Scientist: The target is a MazF family transcriptional regulator from Actinomycetes: MKRGELWWARFDDRRPVVLLSGGAGPEFRVVQIVAPAAPAEKQGFVLMSGEQAVDADERRRIVEAAGPGMRAIGIEVFFGAQEVLAEDGVVRVGLPMDGKIFCTWMLSLGGEHLIERIGVLSPAKLRELDVAIELSGAE

The starting binder is: RKYYKSVEEIEEKMKKVLDKLSEKLGVKFDVKFFVDKVDPDDMEDFLKQAAQNFNIDLEEVRSYLN

Modelled complex:
Amino acid sequence: MKRGELWWARFDDRRPVVLLSGGAGPEFRVVQIVAPAAPAEKQGFVLMSGEQAVDADERRRIVEAAGPGMRAIGIEVFFGAQEVLAEDGVVRVGLPMDGKIFCTWMLSLGGEHLIERIGVLSPAKLRELDVAIELSGAE
Amino acid sequence: RKYYKSVEEIEEKMKKVLDKLSEKLGVKFDVKFFVDKVDPDDMEDFLKQAAQNFNIDLEEVRSYLN
Repeated sequence: MKRGELWWARFDDRRPVVLLSGGAGPEFRVVQIVAPAAPAEKQGFVLMSGEQAVDADERRRIVEAAGPGMRAIGIEVFFGAQEVLAEDGVVRVGLPMDGKIFCTWMLSLGGEHLIERIGVLSPAKLRELDVAIELSGAE
Repeated sequence: RKYYKSVEEIEEKMKKVLDKLSEKLGVKFDVKFFVDKVDPDDMEDFLKQAAQNFNIDLEEVRSYLN
């Protein structure tokens, strides 16, 4: 098992996850792939792409345009059919700023939770995810 | 809408919710959040994020504060 593998994982139901740690230990760090946020779910939140987030000037413009009512900022990394998913999904990570809360939901789970490998991220998609995680400070 | 007296109380309640989620899902959380002021909407935003991220009914997640 390697960083960048996609797996079906068993929580209370089946959920797709991306492995962030290699398989020497009994536990694996993962992030869950979730449905993209609906418009109502974005109220008070600003979500940007990894490309927008790495450009400090663009990130600043987006934050300033959102105005003083903004509550949290995050990055969505998109996953779809190229990652062998039947439905579009995202990994969301939070950008730390001024005590705003947008959580980066990292998990540690034992190997008994990993059911079936879906596939492996392309190097380009893994780099996109790695950049988002680095900007979030979650690792 | 709840009132919180301090940042420490907000963080304590968030950790309580994470503990209940860990029990329910059988996993460990490594979640980072930054709270530097008392804002009651931060707790509600946190609860909504948890409910959405794990597809759990929002009322159930709210109950974890009790």

How does it sit?

Colleague: Everything here, structures and outcomes alike, is predicted by a model and has not been checked experimentally. The binder's strand, residues 28 to 32, pairs with the target's strand at Met106 and Ser108. Side chains from that strand and both binder helices gather around the target's Trp105, while the binder's loop meets Pro96 and Ile101. Each trial is compared with the parent, the best design so far.

Scientist: The first trial is L18V with F34W. Leu18 rests on the target's Trp105, and Phe34 on its Pro96. What would you expect?

Colleague: Expect weaker binding, likely. Trp34 still meets Pro96, but Val18 has no steady contact. Valine may be too short, though either replacement could be responsible.

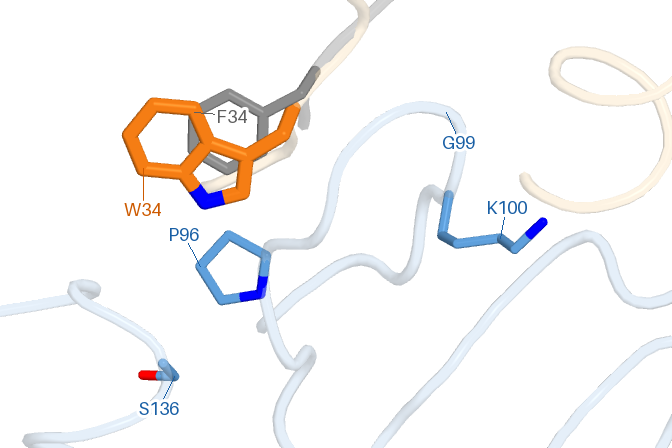
F34W beside the target's Pro96 and Ser136, with the old side chain gray, the new one orange and target residues blue. Only one of the repeated predictions is pictured each time, with dashes for its possible hydrogen bonds; the text follows the consensus of the predictions, so the two can differ.

Scientist: Take D30T, K32H and F34Y. Asp30 forms a salt bridge with the target's Arg29, Lys32 touches its Gly137 and Ala138, and Phe34 its Pro96. Is this variant worse?

Colleague: Yes, it is predicted to be worse. Tyr34 keeps Pro96 and His32 adds a backbone hydrogen bond to the target's Thr104. Thr30 loses the salt bridge, but the cause isn't isolated.

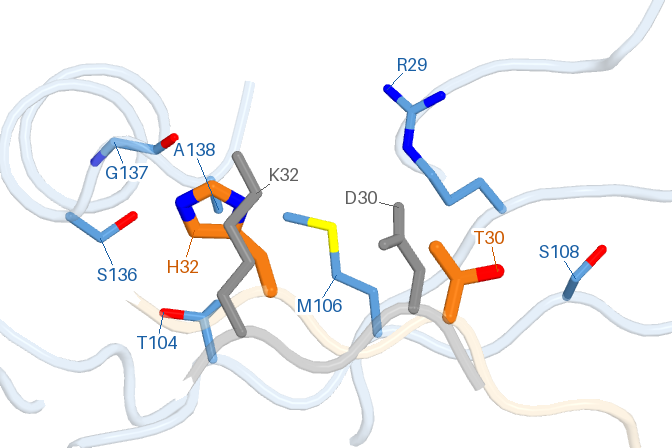
K32H and D30T with the target's Arg29, Thr104, Met106 and Gly137.

Scientist: Val27 touches the target's Phe11 and Leu109, Lys28 its Glu27 and Ser108, and Phe29 its Trp105 and Leu107. Following V27I, K28I and F29A, how does the binder compare?

Colleague: It binds comparably in the model. Ala29 only grazes the target, while Ile27 reaches Leu107, Leu109 and His113. Ile28 loses the Glu27 salt bridge but keeps the backbone pairing. Gains and losses may cancel.

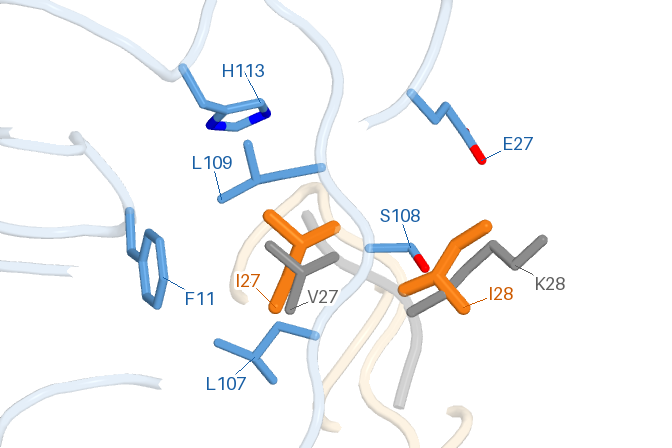
V27I and K28I with the target's Glu27, Leu107, Ser108 and Leu109.

Scientist: What about L25V, K37L and D45Y? Leu25 lies on the target's Phe11 and Asp12, Lys37 brushes its Lys100, and Asp45 pairs with its Arg71.

Colleague: Expect weaker binding. The model cannot place this binder confidently, so there are no contacts to interpret. Removing the charge facing Arg71 is one possible cause.

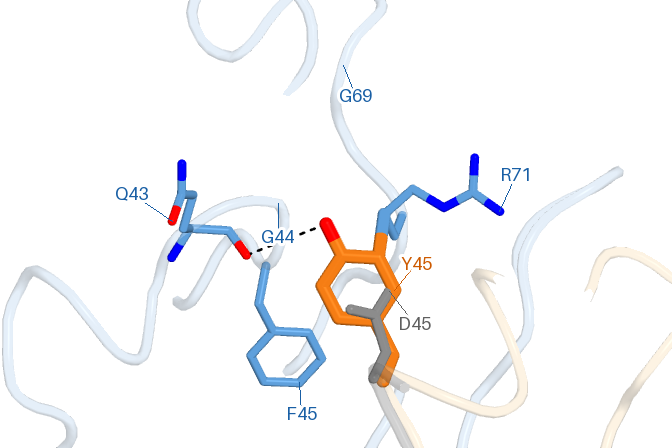
D45Y with the target's Phe45 and Arg71.

Scientist: Leu21 grazes the target's Trp105, and Asp36 its Asp98 and Gly99. Is L21A with D36E worse than the parent?

Colleague: Yes, by prediction. Ala21 has no steady contact, and the binder's Phe29 leaves Trp105. Glu36 puts its negative charge near Asp98, so both poorer packing and repulsion are plausible.

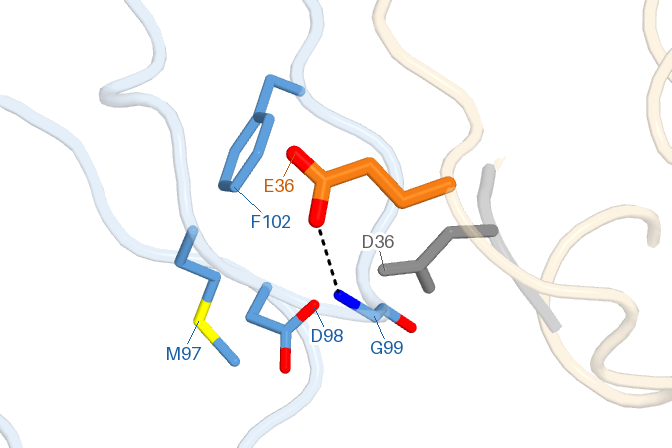
D36E with the target's Asp98 and Gly99.

Scientist: Asp41 scarcely meets the target's Arg71, and Gln52 lies against its Glu41. How does the binder compare after D41A and Q52M?

Colleague: Predicted binding is similar. Ala41 remains marginal, while Met52 keeps Glu41 and also reaches the target's Arg92. These positions seem to allow some latitude.

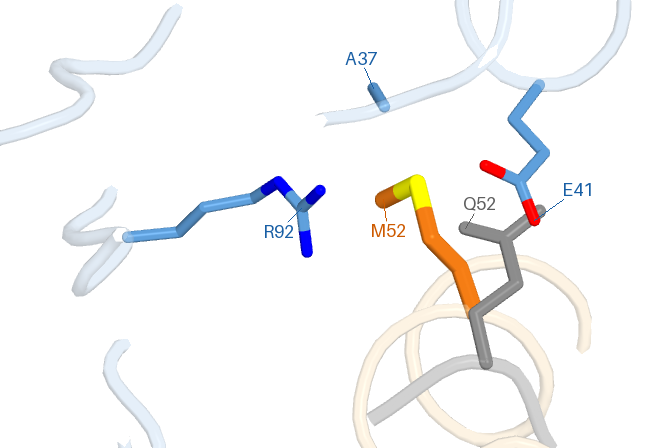
Q52M with the target's Ala37, Glu41 and Arg92.

Scientist: Consider V31A, K37E and D39N. Val31 contacts the target's Cys103 and Trp105, Lys37 skims its Lys100, and Asp39 has no steady partner. What would you expect?

Colleague: Expect roughly unchanged binding. Ala31 loses Cys103 but keeps Trp105, which may be enough. Neither loop replacement makes a lasting contact.

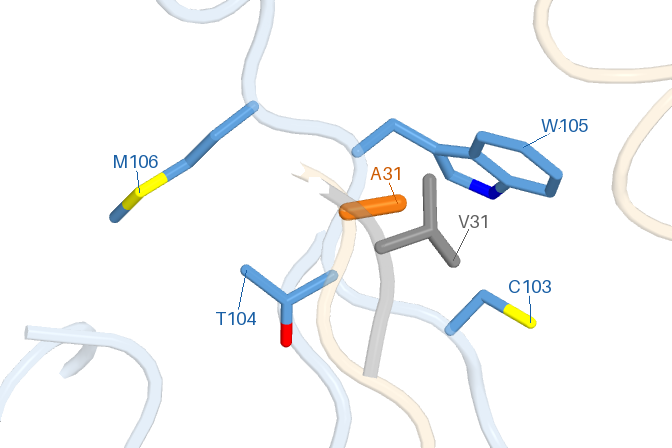
V31A with the target's Cys103 and Trp105.

Scientist: Lys24 lightly touches the target's Asp12, and Phe46 sits on its Cys103 and Trp105. Is K24H with F46K worse?

Colleague: Yes, the prediction is worse, with no reliable placement of the binder. Putting a charge into a hydrophobic cluster is a likely cost, though K24H may contribute.

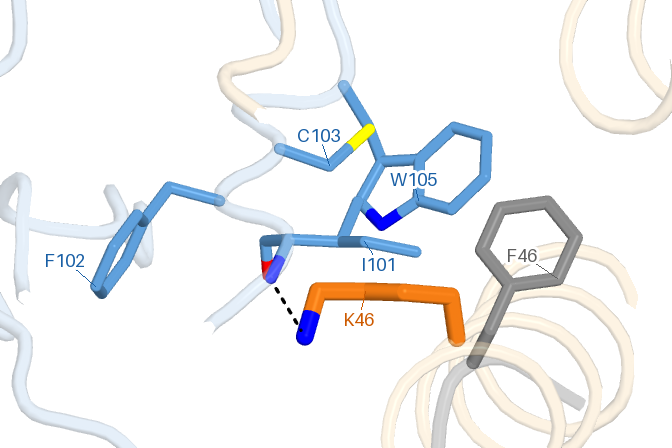
F46K with the target's Ile101, Cys103 and Trp105.

Scientist: Phe34 covers the target's Pro96, and Gln52 meets its Glu41. Where do F34A and Q52R leave the binder?

Colleague: It is modelled to bind worse than the parent. Arg52 gains a salt bridge with Glu41, but Ala34 hardly reaches Pro96. The lost ring may outweigh the new charge pair.

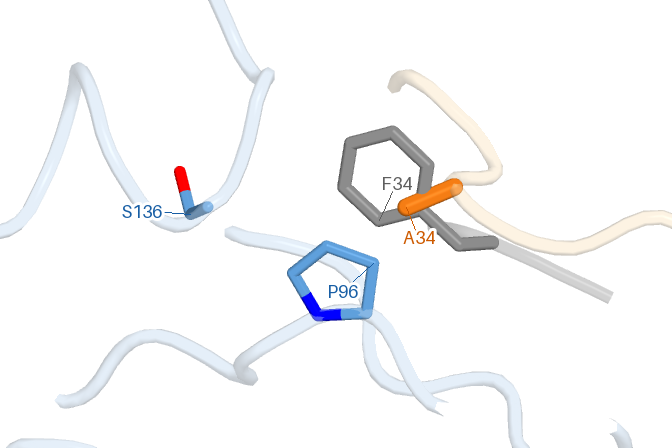
F34A with the target's Pro96 and Ser136, the old binder laid onto the new pose.

Scientist: Now F29V and K32H. Phe29 lies on the target's Trp105 and Leu107, and Lys32 meets its Gly137 and Ala138. What should I expect?

Colleague: Expect much stronger binding, and this becomes the parent. Val29 keeps both partners, and its branched side chain suits a strand. His32 hydrogen bonds to the target's backbone at Thr104, Ser136 and Gly137. It also appeared in a weaker variant, though, so neither replacement can take sole credit.

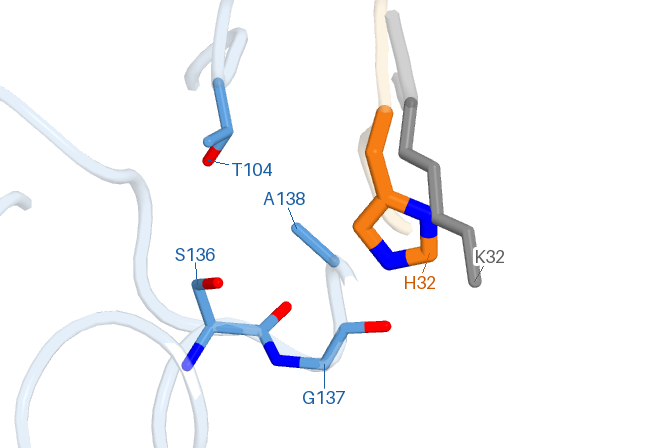
K32H with the target's Thr104, Ser136, Gly137 and Ala138.

Scientist: In this parent, Lys28 pairs with the target's Ser108 and Gln52 touches its Glu41. Is K28R with Q52L worse?

Colleague: Yes, it is computed to be worse. Arg28 adds a salt bridge to the target's Glu27, and Leu52 reaches its Ala37 and Arg92. Those gains don't explain the decline, although the binder's Phe34 does lose Pro96.

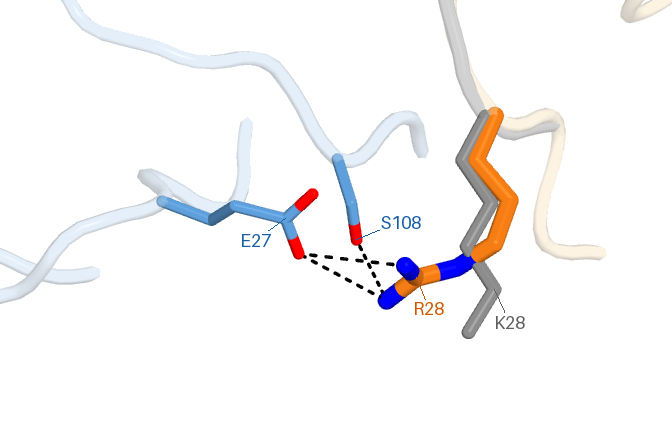
K28R with the target's Glu27 and Ser108.

Scientist: Leu18 touches the target's Trp105, and Asp45 has a salt bridge to its Arg71. Following L18M and D45G, how does it compare?

Colleague: Predicted binding is far worse. Met18 has no steady contact and Gly45 gives up the salt bridge. Glycine also tends to destabilize helices, which could loosen the binder's second one.

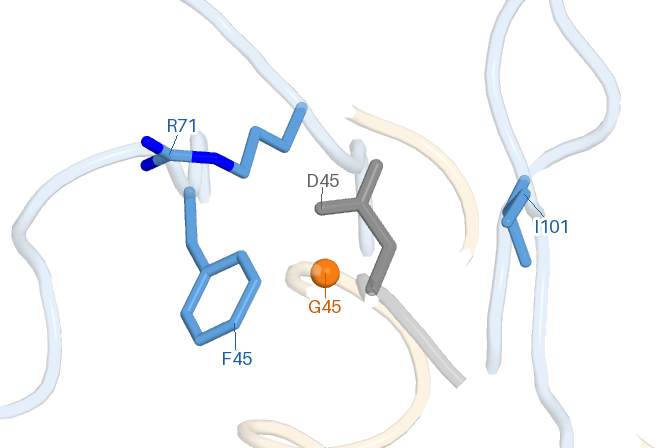
D45G with the target's Phe45, Arg71 and Ile101.

Scientist: Ala50 and Asn53 both lie against the target's Trp105, and Asn53 hydrogen bonds to its Gln32. What would A50F with N53Y do?

Colleague: Expect much weaker binding. Both rings contact Trp105, but the binder's Val29 and Phe54 lose the target's Leu107. The added bulk probably disturbs the surrounding packing.

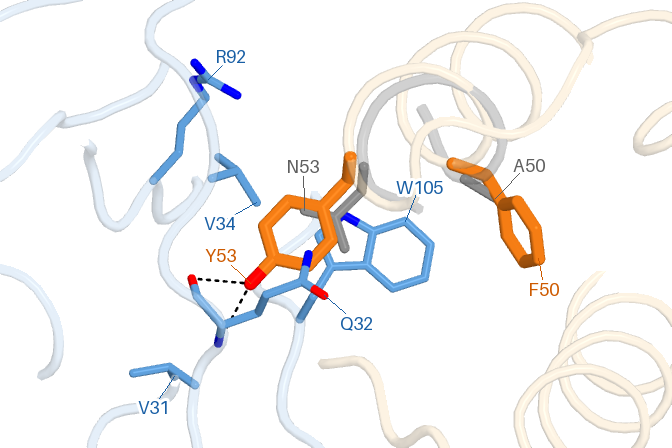
N53Y and A50F with the target's Gln32, Val34 and Trp105.

Scientist: Lys24 grazes the target's Asp12, and His32 bonds to its Thr104, Ser136 and Gly137. Is K24H with H32Q worse?

Colleague: Yes, in the model. His24 stays marginal, Gln32 trades the Ser136 bond for one to Ala138, and the binder's Gly26 loses its bond to the target's His113. These shifts give no clear cause.

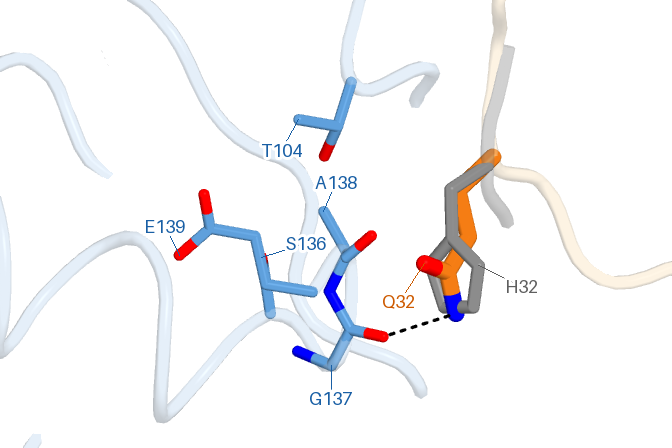
H32Q with the target's Thr104, Ser136, Gly137 and Ala138.

Scientist: Take H32N and Q49V. His32 has those same partners, and Gln49 hydrogen bonds to the target's backbone at Ile101 and Cys103. How does that compare?

Colleague: It is predicted to bind far worse. Asn32 loses the Ser136 and Gly137 bonds, and valine's side chain cannot replace those of Gln49. The binder's Phe33 and Phe34 also lose their packing, suggesting that the polar contacts help seat the loop.

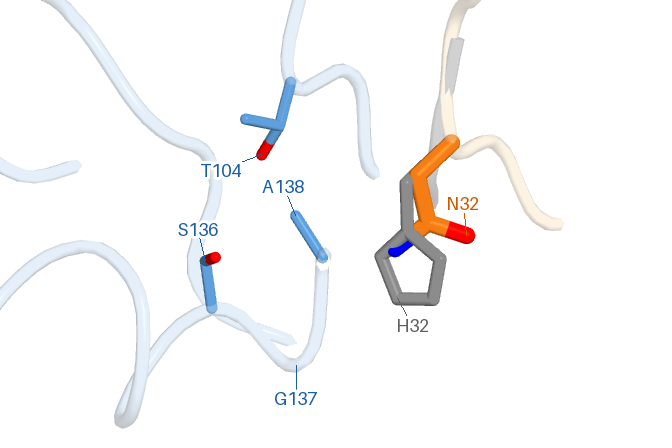
H32N with the target's Thr104, Ser136, Gly137 and Ala138.

Scientist: Phe33 rests on the target's Ile101 and Cys103, and Asp36 is near its Asp98. What would you expect from F33W with D36E?

Colleague: Weaker binding, probably. Trp33 keeps Ile101 but loses Cys103, perhaps because the larger ring fits poorly. Glu36 still faces a like charge.

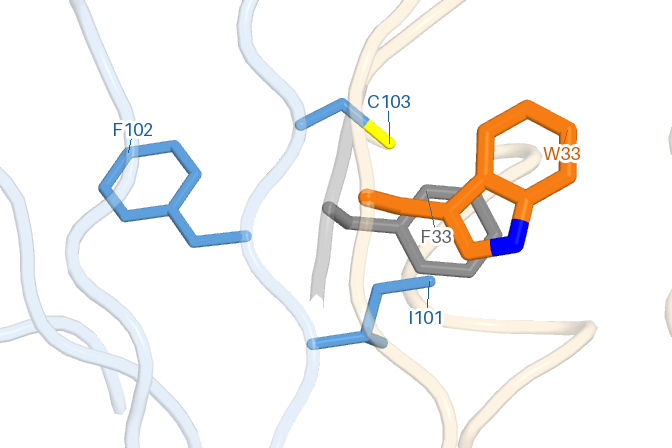
F33W with the target's Ile101, Phe102 and Cys103.

Scientist: Val29 contacts the target's Trp105 and Leu107, and Asp42 its Ile101. Is V29L with D42W worse?

Colleague: Yes, far worse by prediction. Leu29 keeps Leu107 but loses Trp105, while Trp42 spreads onto the target's Gly99. Leucine may suit the strand less well, or tryptophan may crowd the target's loop.

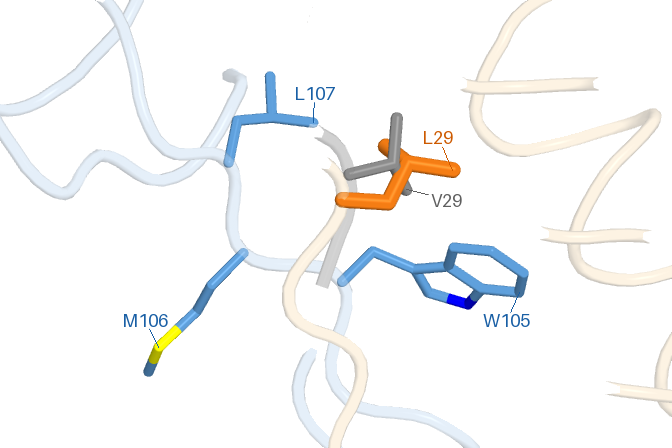
V29L with the target's Trp105, Met106 and Leu107.

Scientist: Asp30 meets the target's Arg29, Met106 and Ser108, His32 its Thr104 and residues 136 to 138, and Asn53 its Gln32 and Trp105. Following D30T, H32K and N53Q, how does the binder compare?

Colleague: It is predicted to bind better and becomes the parent. Thr30 loses the salt bridge but adds a hydrogen bond to Met106's backbone. Lys32 keeps the Thr104 pairing, Gln53 stays on Trp105, and the binder's Phe34 gains the target's Leu95 and Ser136. Threonine's liking for strands may help, although D30T also appeared in a weaker variant.

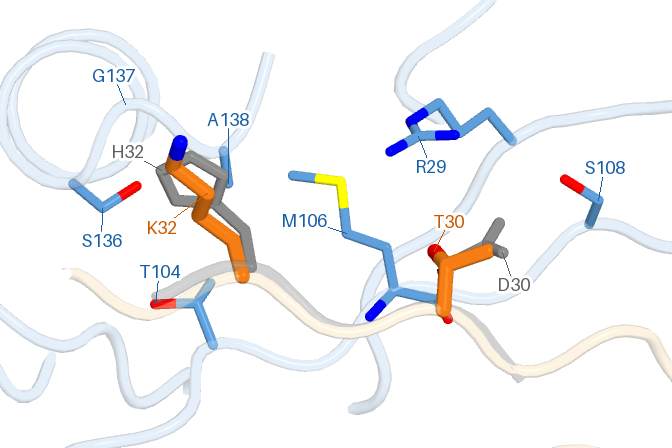
H32K and D30T with the target's Arg29, Thr104, Met106 and Gly137.

Scientist: Which design is best overall?

Colleague: That last one: RKYYKSVEEIEEKMKKVLDKLSEKLGVKVTVKFFVDKVDPDDMEDFLKQAAQQFNIDLEEVRSYLN

It carries F29V, D30T and N53Q, with position 32 back to lysine. Its modelled interface is confident, and it is predicted to bind far better than the start.

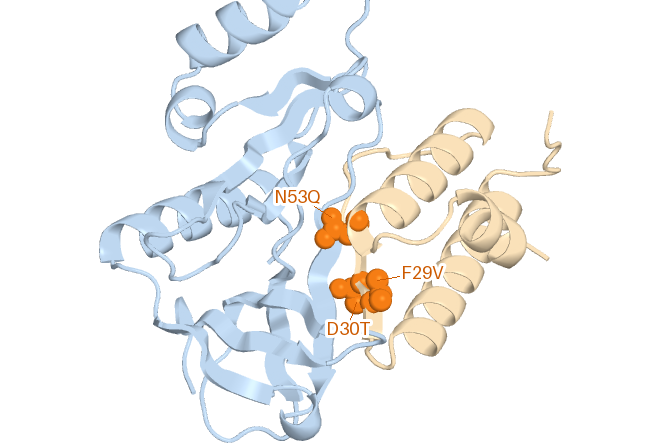
The final complex, with the target pale blue, the binder pale orange and side chains that differ from the start as orange spheres.

Scientist: So what does this target want from a binder?

Colleague: The predictions favor a strand paired with the target's Thr104, Met106 and Ser108, with compact, branched residues at binder positions 29 to 31. Position 32 works as lysine or histidine. Around the target's Trp105, they favor the binder's hydrophobic Val29, Val31, Phe46 and Phe54, with a small Ala50. The binder's Phe33 and Phe34 cover the target's Ile101 and Pro96, and its Gln49 supplies hydrogen bonds to the target's backbone.

They disfavor a charge at binder position 46, bulky rings at 50 and 53 together, and replacing Phe33, Phe34, Asp45 or Gln49. Added salt bridges do not ensure better predicted binding. Since every trial combines replacements, each preference at a single position remains an inference.